Interface substitutions in an antibody Fv directed at NusB

The target was NusB, a transcription antitermination protein from Pseudomonadota, and the binder was an antibody Fv with a heavy chain (HC) and a light chain (LC).

Target sequence: MANRHQARESVLETLYAWSSAQQDSGMIPELLASRLQHEERADQDESYLREAVYGITDHTDALDELIKTAVRGRSLRSVAQIEINVIRLAVWEMQNRLEIPYRVIINEALELTRDYAGEPPRGFINGVLDNLAKQLRPAEMKDKK

Starting design: VH: QVQLQESGPGLVKPSETLSLTCTVSGFSISLYPLHWVRQAPGKGLEWLGVISLNGSTDYNTPFTSRLTISVDTSKNQFSLKLSSVTAADTAVYYCARGIVRFPDHWGQGTLVTVSS VL: EIVLTQSPDFQSVTPKEKVTITCRASQSVNNYLHWYQQKPDQSPKLLIKHASTLQSGIPSRFSGSGSGTDFTLTINSLEAEDAATYYCQQGLSSPWTFGQGTKLEIK

Modelled complex:
């Protein structure tokens, strides 16, 4: 009974801490171990947590290039680090977890946004992810009728 | 292991600024939204505000002109300043961590009395 | 802002009884309703988050239910240590607001 939402929280916290450490990937084993040992998240999906953290941090440049296509003329440097990492996680899920519907991915990203950054960036995150879903899940978007 | 502790003067004169510090251990304040909540003696809980990971603050409406929440990550501390206090600001003040929308771990609280 | 009204304000209860506390919101808060316990001279403690999710370390005799505007906290077999004041809190729309509290005392 693995808890996916808690695992997403742990992924986001790990990514944010990694970003704050100037994206030093040498810190990832320690950061990840801290989230794996989270006493209040004992039921979290640990396989997902490991897979997402390494999948995102090993491929950040490729994820960021996709994200740039949906962030209209803004530099990614102008996007708060917590917000960019929510988007990175959602895009990674759209590419790599085809069993998760894109609407679920967007809804979870918006919940993480509200919980870690507040309501103001929610519209921005929704717009970016809706655009990227059109690129990454076109068949699924056509079936929404 | 998660601990939060409020500190600061227990007595503040009317019209002055109430200033409190919350020192935390068992977690990094850079990873969690941080709240202040208060409770007047014999009364219920009143949310004061939150600071999120992107540094933005959200303050309860009566406090928007008087309240400042700030973070010092190097000291693992965050703070409250409430200006122009009156006797109505007498309360136990709690710091807390959580998500933006609710606190999940609370400090022990510190009574601040506003009296001349 | 969203007003939360709890019922009852006060209840004197016998150990082992089932206790029900209600919280009504002035408008829908979906499932963004949380419950706290505050024992005498202590800080609040999170019991239930998102209407029905039990916080880690909280005894299973506590449960929450409801959505929208009407919510219930239930203690299925009251223990003496449950004497406290209970608060609901909404997290849908800032400012975050609390109910006025429900005080439980042991008979």
């Amino acid at each position: 009974m693995a808890n996916r939402h808690q695992a997403r929280e742990s992924v986001l916290e790990t990514l944010y801490a990694w970003s704050s450490a100037q994206q030093d990937s040498g810190m990832i084993p320690e950061l990840l171990a801290s989230r794996l040992q989270h006493e209040e998240r004992a039921d979290q999906d640990e396989s997902y947590l490991r897979e997402a953290v390494y999948g995102i941090t090993d491929h950040t440049d490729a994820l960021d290039e996709l994200i740039k296509t949906a962030v209209r003329g803004r530099s990614l440097r102008s996007v708060a680090q917590i917000e960019i990492n929510v988007i990175r996680l959602a895009v990674w899920e759209m590419q790599n977890r085809l069993e998760i519907p894109y609407r679920v991915i967007i809804n979870e990203a918006l919940e993480l946004t509200r919980d870690y950054a507040g309501e103001p960036p929610r519209g921005f995150i929704n717009g970016v992810l809706d655009n990227l879903a059109k690129q990454l899940r076109p068949a699924e978007m056509k079936d929404k009728k | 292991q998660v601990q939060l502790q409020e500190s600061g003067p227990g007595l503040v004169k009317p019209s002055e600024t109430l200033s409190l510090t919350c020192t935390v251990s068992g977690f990094s304040i850079s990873l969690y939204p941080l709240h202040w909540v208060r409770q007047a003696p014999g009364k219920g809980l009143e949310w004061l505000g939150v600071i999120s990971l992107n540094g933005s603050t959200d303050y309860n409406t009566p406090f928007t002109s008087r309240l400042t929440i700030s973070v010092d990550t190097s000291k693992n501390q965050f703070s409250l300043k409430l200006s122009s206090v009156t006797a109505a600001d007498t309360a136990v003040y709690y710091c807390a961590r959580g998500i933006v929308r609710f606190p999940d771990h609370w400090g022990q609280g510190t009574l601040v009395t506003v009296s001349s | 802002e969203i007003v939360l009204t709890q019922s009852p304000d006060f209840q004197s209860v016998t150990p082992k009884e089932k206790v029900t506390i209600t919280c009504r919101a002035s408008q829908s808060v979906n499932n963004y309703l949380h419950w706290y316990q505050q024992k005498p001279d202590q800080s609040p403690k999170l019991l239930i988050k998102h209407a029905s999710t039990l916080q880690s370390g909280i005894p299973s005799r506590f449960s929450g239910s409801g959505s929208g505007t009407d919510f219930t906290l239930t203690i299925n077999s009251l223990e003496a240590e449950d004497a406290a004041t209970y608060y609901c809190q909404q997290g849908l729309s800032s400012p975050w607001t609390f109910g006025q509290g429900t005080k439980l005392e042991i008979k």

The site was largely helical and included target Y16, I82, E111 and R114 to A117, together with loop residues such as E40. Residues were numbered sequentially along each chain, and those without an HC or LC label belong to NusB. All structures and effects on binding were computed, and none was tested experimentally.

1. The first design changed S to N at HC position 56, in CDR-H2, where the serine had grazed target A117. Predicted affinity rose, and the change was kept. The asparagine lay lightly against A117, P120 and P121, while HC N54 gained packing on I82 and LC L92 lost a backbone hydrogen bond to R114. The benefit may have come indirectly, from the way the loop settled.

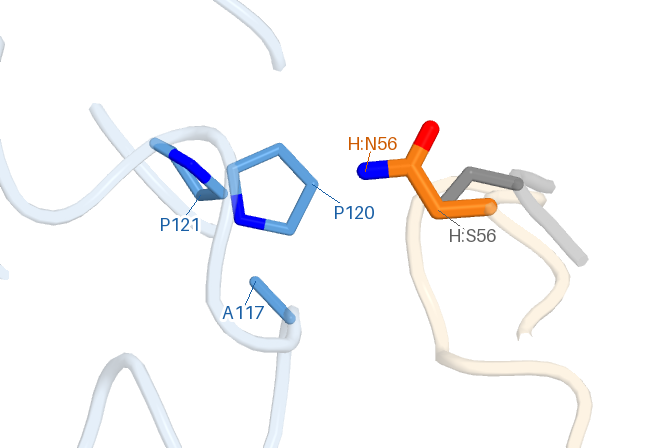
The S to N change at HC position 56 near target A117, P120 and P121, with the old side chain gray, the new one orange and target residues blue. These views use one predicted model apiece and draw its polar contacts as dashes; some don't hold up in repeat predictions, and the text doesn't count them.

2. This design changed L to V at HC position 31 and S to I at HC position 52. The leucine had brushed target E13, Y16, A17, R35 and Y116, and the serine had rested on A117 and hydrogen-bonded to its backbone. Predicted binding suffered greatly, and the pair was dropped. No reliable pose emerged. Isoleucine is bulkier than serine and lacks its hydroxyl, a plausible cause, although the changes were not separated.

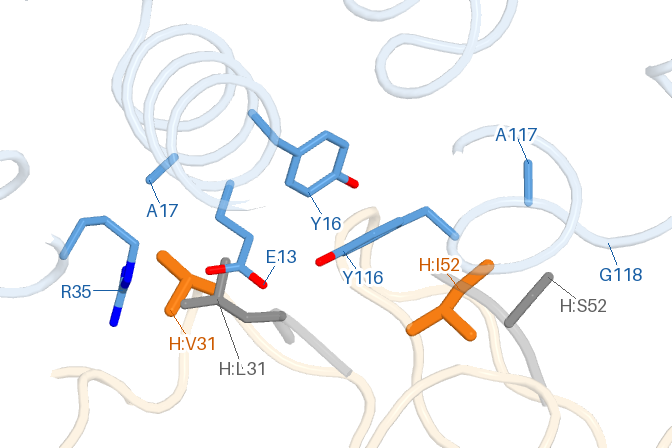
The changes L to V at HC position 31 and S to I at HC position 52, with target Y16, A17, Y116 and A117.

3. At LC position 92, in CDR-L3, L was changed to N. The leucine had no persistent target contact in the best design so far. The predicted effect was favorable, and the change was carried forward. The backbone hydrogen bond to R114 returned. Because that bond used the binder's main chain, the polar side chain probably helped indirectly, perhaps by suiting the charged surroundings.

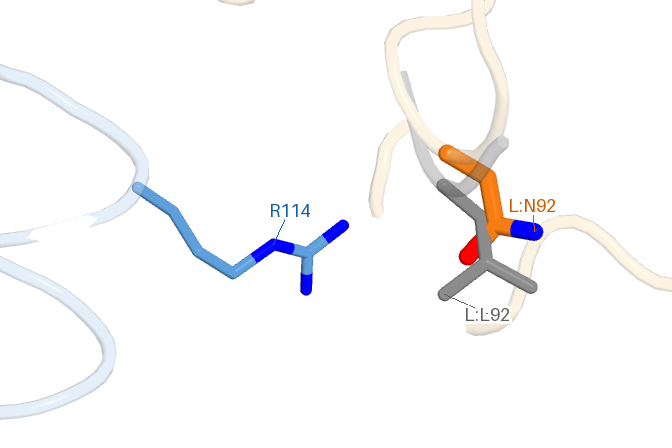
The L to N change at LC position 92, with target R114.

4. The next design changed L to F at HC position 53 and R to Y at HC position 101. The leucine had nestled against target Y16, I82 and Y116, and the arginine had formed salt bridges with E111 and D115. The complex was predicted to be much looser than with the best design so far, and neither change was kept. The binder could not be placed with confidence. Crowding by the phenyl ring or loss of the salt bridges may have contributed.

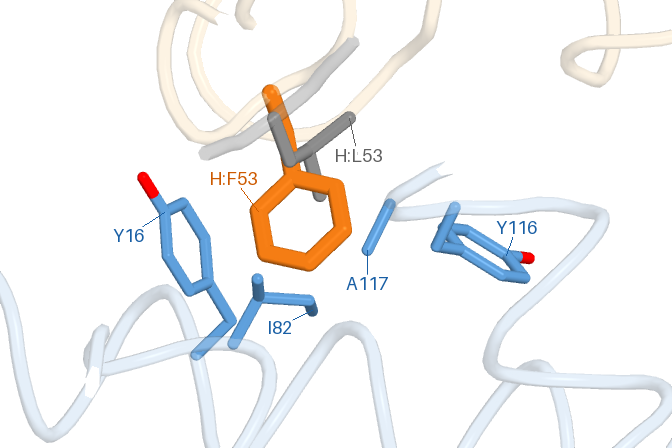
The L to F change at HC position 53, laid onto the earlier design's pose, with target Y16, I82, Y116 and A117.

5. Here S was changed to D at HC position 30, in CDR-H1, and I to K at HC position 99, in CDR-H3. The serine had just reached target Y16, and the isoleucine had packed against D115. This binder was a much stronger predicted hit than the best design so far, and both changes were retained. HC K99 formed a salt bridge with E9, hydrogen-bonded to Y116 and lay against D115 and Y116, despite the nearby positive charge of R41. HC D30 only skimmed Y16 and S20. The lysine, offering both a hydrocarbon stem and a charged tip, seemed the likelier contributor, but it was not tested alone.

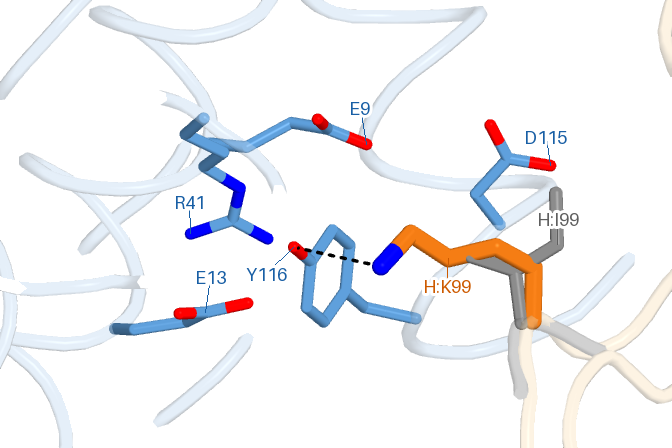
The I to K change at HC position 99, with target E9, E13, R41, D115 and Y116.

6. This design changed P to S at HC position 33 and N to L at HC position 56. The proline had lightly touched target D115 and Y116, and the asparagine A117, P120 and P121. Compared with the best design so far, the binder lost predicted affinity and was set aside. The leucine packed against P120, and HC V100 and LC Q55 gained contacts. These gains may have been outweighed by the loss of HC L31 packing on E13 and of hydrogen bonds from HC N54 to A117 and HC H105 to E40.

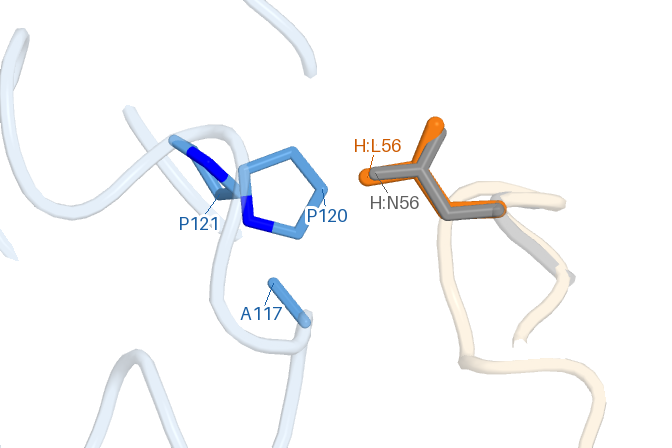
The N to L change at HC position 56, with target A117, P120 and P121.

7. The P to S change at HC position 33, beside target D115 and Y116, was then made alone. Predicted affinity fell, so proline stayed. Serine made the same faint contacts, the hydrogen bond to the A117 backbone passed from HC N54 to HC N56, and LC Q55 gained one to E40. These contacts did not explain the loss; the rigid proline ring may have helped shape CDR-H1.

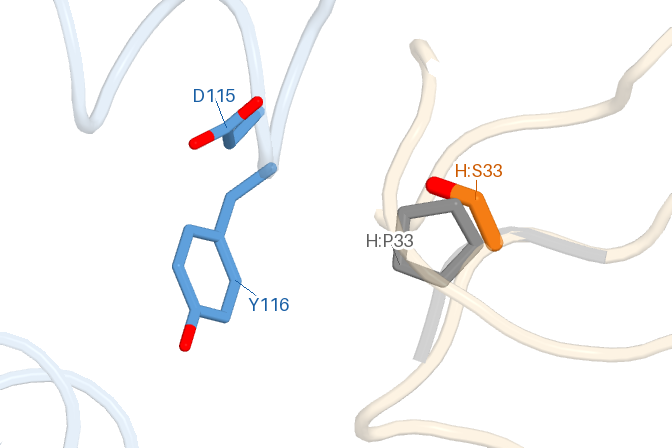
The P to S change at HC position 33, with target D115 and Y116.

8. At HC position 101, R was changed to E. The arginine had paired with target E111 and D115 while lying against the like-charged R114. Predicted binding was essentially unaffected, and arginine was retained. Glutamate formed a salt bridge with R114 but sat near D115. LC Y32 and LC G91 gained contacts with R114, whereas HC S52 and HC N54 lost hydrogen bonds to A117. This mixed patch apparently offered either charge both a partner and a penalty.

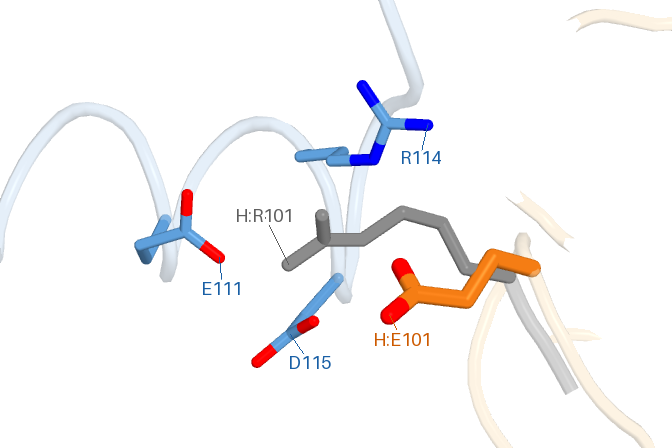
The R to E change at HC position 101, with target E111, R114 and D115.

9. The next design changed D to S at HC position 30 and K to G at HC position 99. The aspartate had bordered target Y16 and S20, and the lysine had engaged E9, D115 and Y116. The predicted effect was strongly unfavorable, and the pair was rejected. The model gave no dependable pose. Since earlier designs had accommodated HC S30, suspicion fell on glycine, which removes the side chain and may loosen the loop.

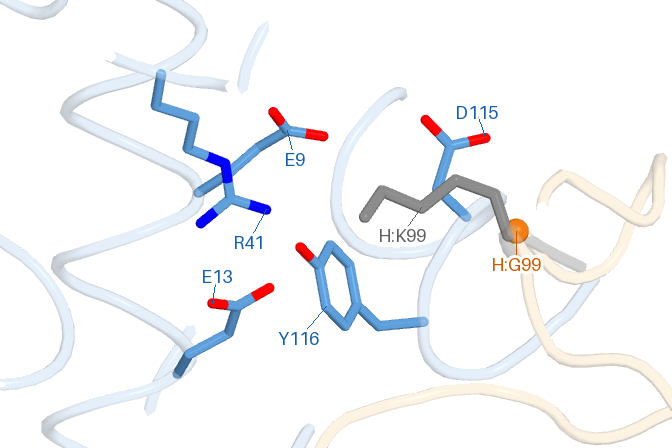
The K to G change at HC position 99, with target E9, E13, R41, D115 and Y116.

10. Here D was changed to R at HC position 30, at the edge of target Y16 and S20, and L to H at HC position 53, which had packed against Y16, I82 and Y116. The complex was expected to be far looser than with the best design so far, which was retained. Both new residues kept the same neighbors, but HC L31 lost its packing on E13. Polar histidine may have suited the hydrophobic cluster poorly, although the charge reversal could also have mattered.

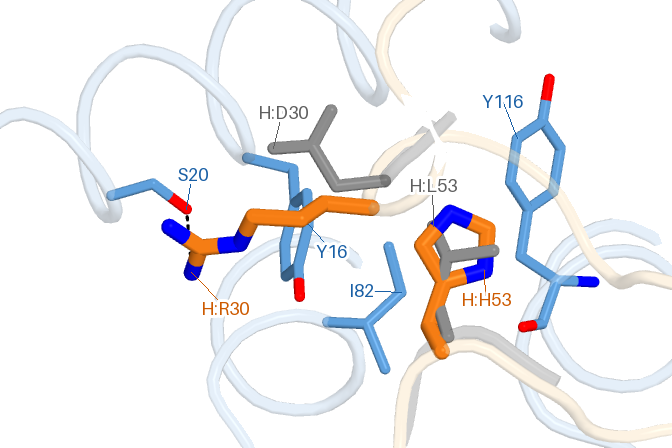
The changes L to H at HC position 53 and D to R at HC position 30, with target Y16, S20, I82 and Y116.

11. At HC position 32, where tyrosine had hydrogen-bonded to target H38, Y was changed to K. The binder was a weaker predicted hit than the best design so far and was discarded. The lysine formed a salt bridge with E13, and HC D30 gained one with R35. However, the lysine lay near R41, and HC L31 and HC H105 lost contacts. The added charge pairs apparently failed to repay these costs and the loss of the tyrosine.

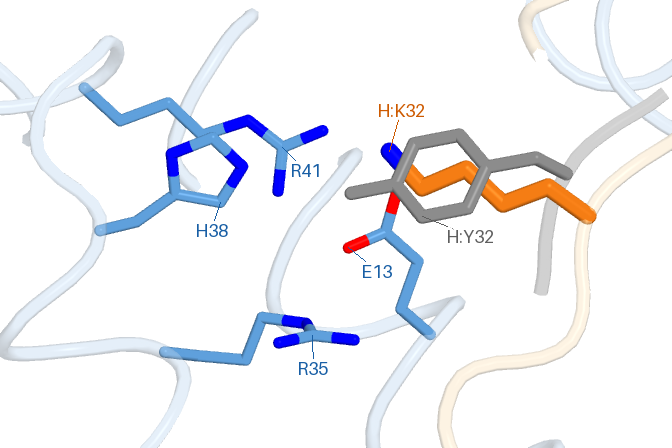
The Y to K change at HC position 32, with target E13, R35, H38 and R41.

12. This design changed G to E at LC position 91, where glycine had scarcely met target R114. Relative to the best design so far, it showed a large loss of predicted affinity, and glycine stayed. The glutamate lay close to D115, suggesting charge repulsion, possibly compounded by a lack of room for a side chain.

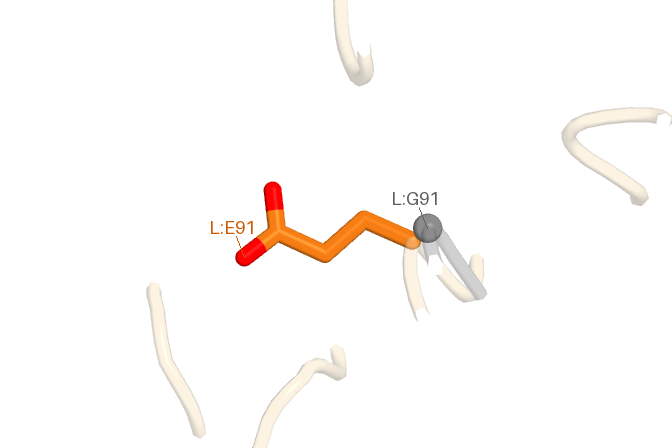
The G to E change at LC position 91.

13. At HC position 105, H was changed to R. The histidine had hydrogen-bonded to target E40. Predicted affinity stayed about the same, and the change was not adopted. Arginine made a salt bridge with E40, which perhaps added little because HC R97 already paired with that carboxylate.

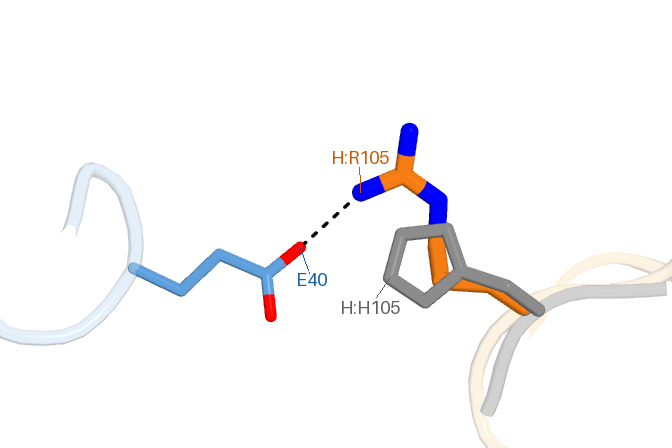
The H to R change at HC position 105, with target E40.

14. Next, L was changed to G at HC position 53, where leucine had rested on target Y16, I82 and Y116 and shared a main-chain hydrogen bond with Y116. Modeled binding suffered severely, and leucine was kept. Glycine retained only a glancing contact with Y116, and new packing by HC D30, HC L31 and HC P33 did not compensate. This single change supported a role for the leucine as a hydrophobic anchor.

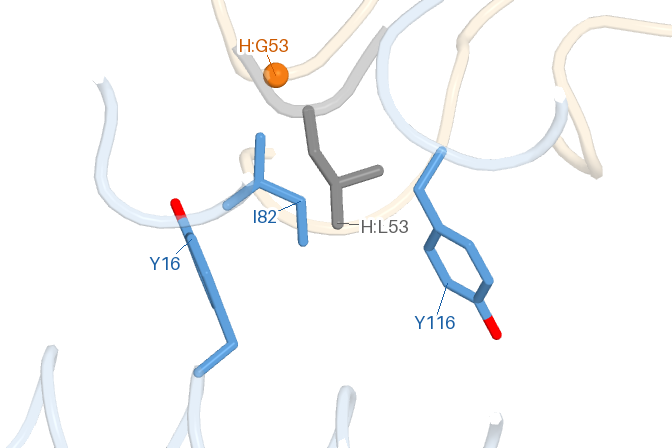
The L to G change at HC position 53, with target Y16, I82 and Y116.

15. At LC position 55, in CDR-L2, Q was changed to N. The glutamine had only just reached target E40. No appreciable effect was predicted, and glutamine remained. The shorter asparagine had no lasting target contact, suggesting that the original one had contributed little.

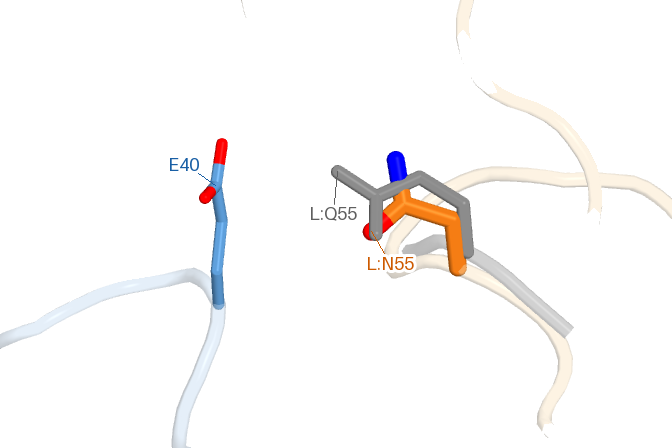
The Q to N change at LC position 55, with target E40.

16. This design changed L to F at HC position 31 and R to K at HC position 101. The leucine had lain against target E13 and Y16, and the arginine had bridged E111 and D115. The complex was predicted to be much looser than with the best design so far, and both changes were dropped. Its pose was uncertain. Because HC position 101 had tolerated charge reversal, the bulky phenylalanine was the likelier cause, though this was not isolated.

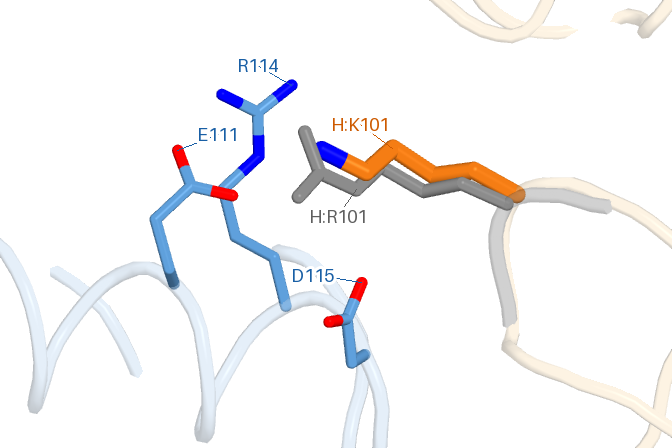
The R to K change at HC position 101, with target E111, R114 and D115.

17. At LC position 92, whose backbone had hydrogen-bonded to target R114, N was changed to Q. The binder was predicted to be a hit comparable to the best design so far, and asparagine was retained. The bond persisted, consistent with either amide side chain supporting it.

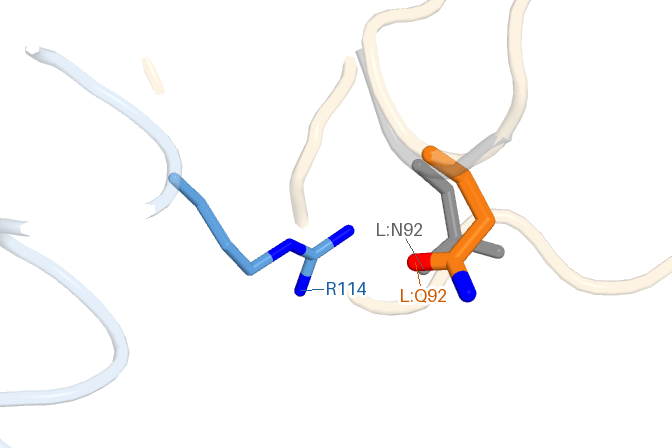
The N to Q change at LC position 92, with target R114.

The best design overall was design 5, with much better predicted binding than the start and a confidently modeled interface. It carried S to D at HC position 30, S to N at HC position 56, I to K at HC position 99 and L to N at LC position 92.

Final design: VH: QVQLQESGPGLVKPSETLSLTCTVSGFSIDLYPLHWVRQAPGKGLEWLGVISLNGNTDYNTPFTSRLTISVDTSKNQFSLKLSSVTAADTAVYYCARGKVRFPDHWGQGTLVTVSS VL: EIVLTQSPDFQSVTPKEKVTITCRASQSVNNYLHWYQQKPDQSPKLLIKHASTLQSGIPSRFSGSGSGTDFTLTINSLEAEDAATYYCQQGNSSPWTFGQGTKLEIK

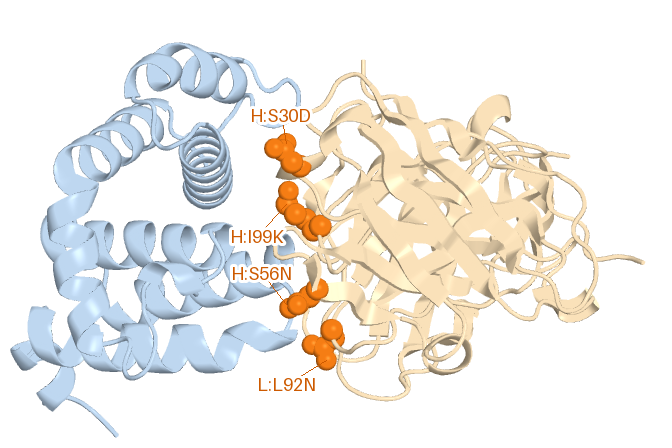
The whole final complex, with NusB pale blue, the binder pale orange and the side chains that differ from the start as orange spheres.

Taken together, the predictions favored a medium-sized aliphatic anchor, HC L53, against target Y16, I82 and Y116. They also favored a long, positive side chain at HC position 99 reaching E9, in company with HC D30. Around these, HC S52, HC N54 and HC V100 hydrogen-bonded to the target backbone, and HC R97 paired with E40. Tyrosine, proline and asparagine were preferred at HC positions 32, 33 and 56, respectively, and an amide at LC position 92. There was latitude for arginine or glutamate at HC position 101, histidine or arginine at HC position 105, and either amide at LC position 55. The predictions disfavored removing the HC L53 side chain or placing glutamate at LC position 91, near D115. Less certainly, because the changes came in pairs, they disfavored added bulk at HC positions 31 and 52, rings at HC position 53 and glycine at HC position 99.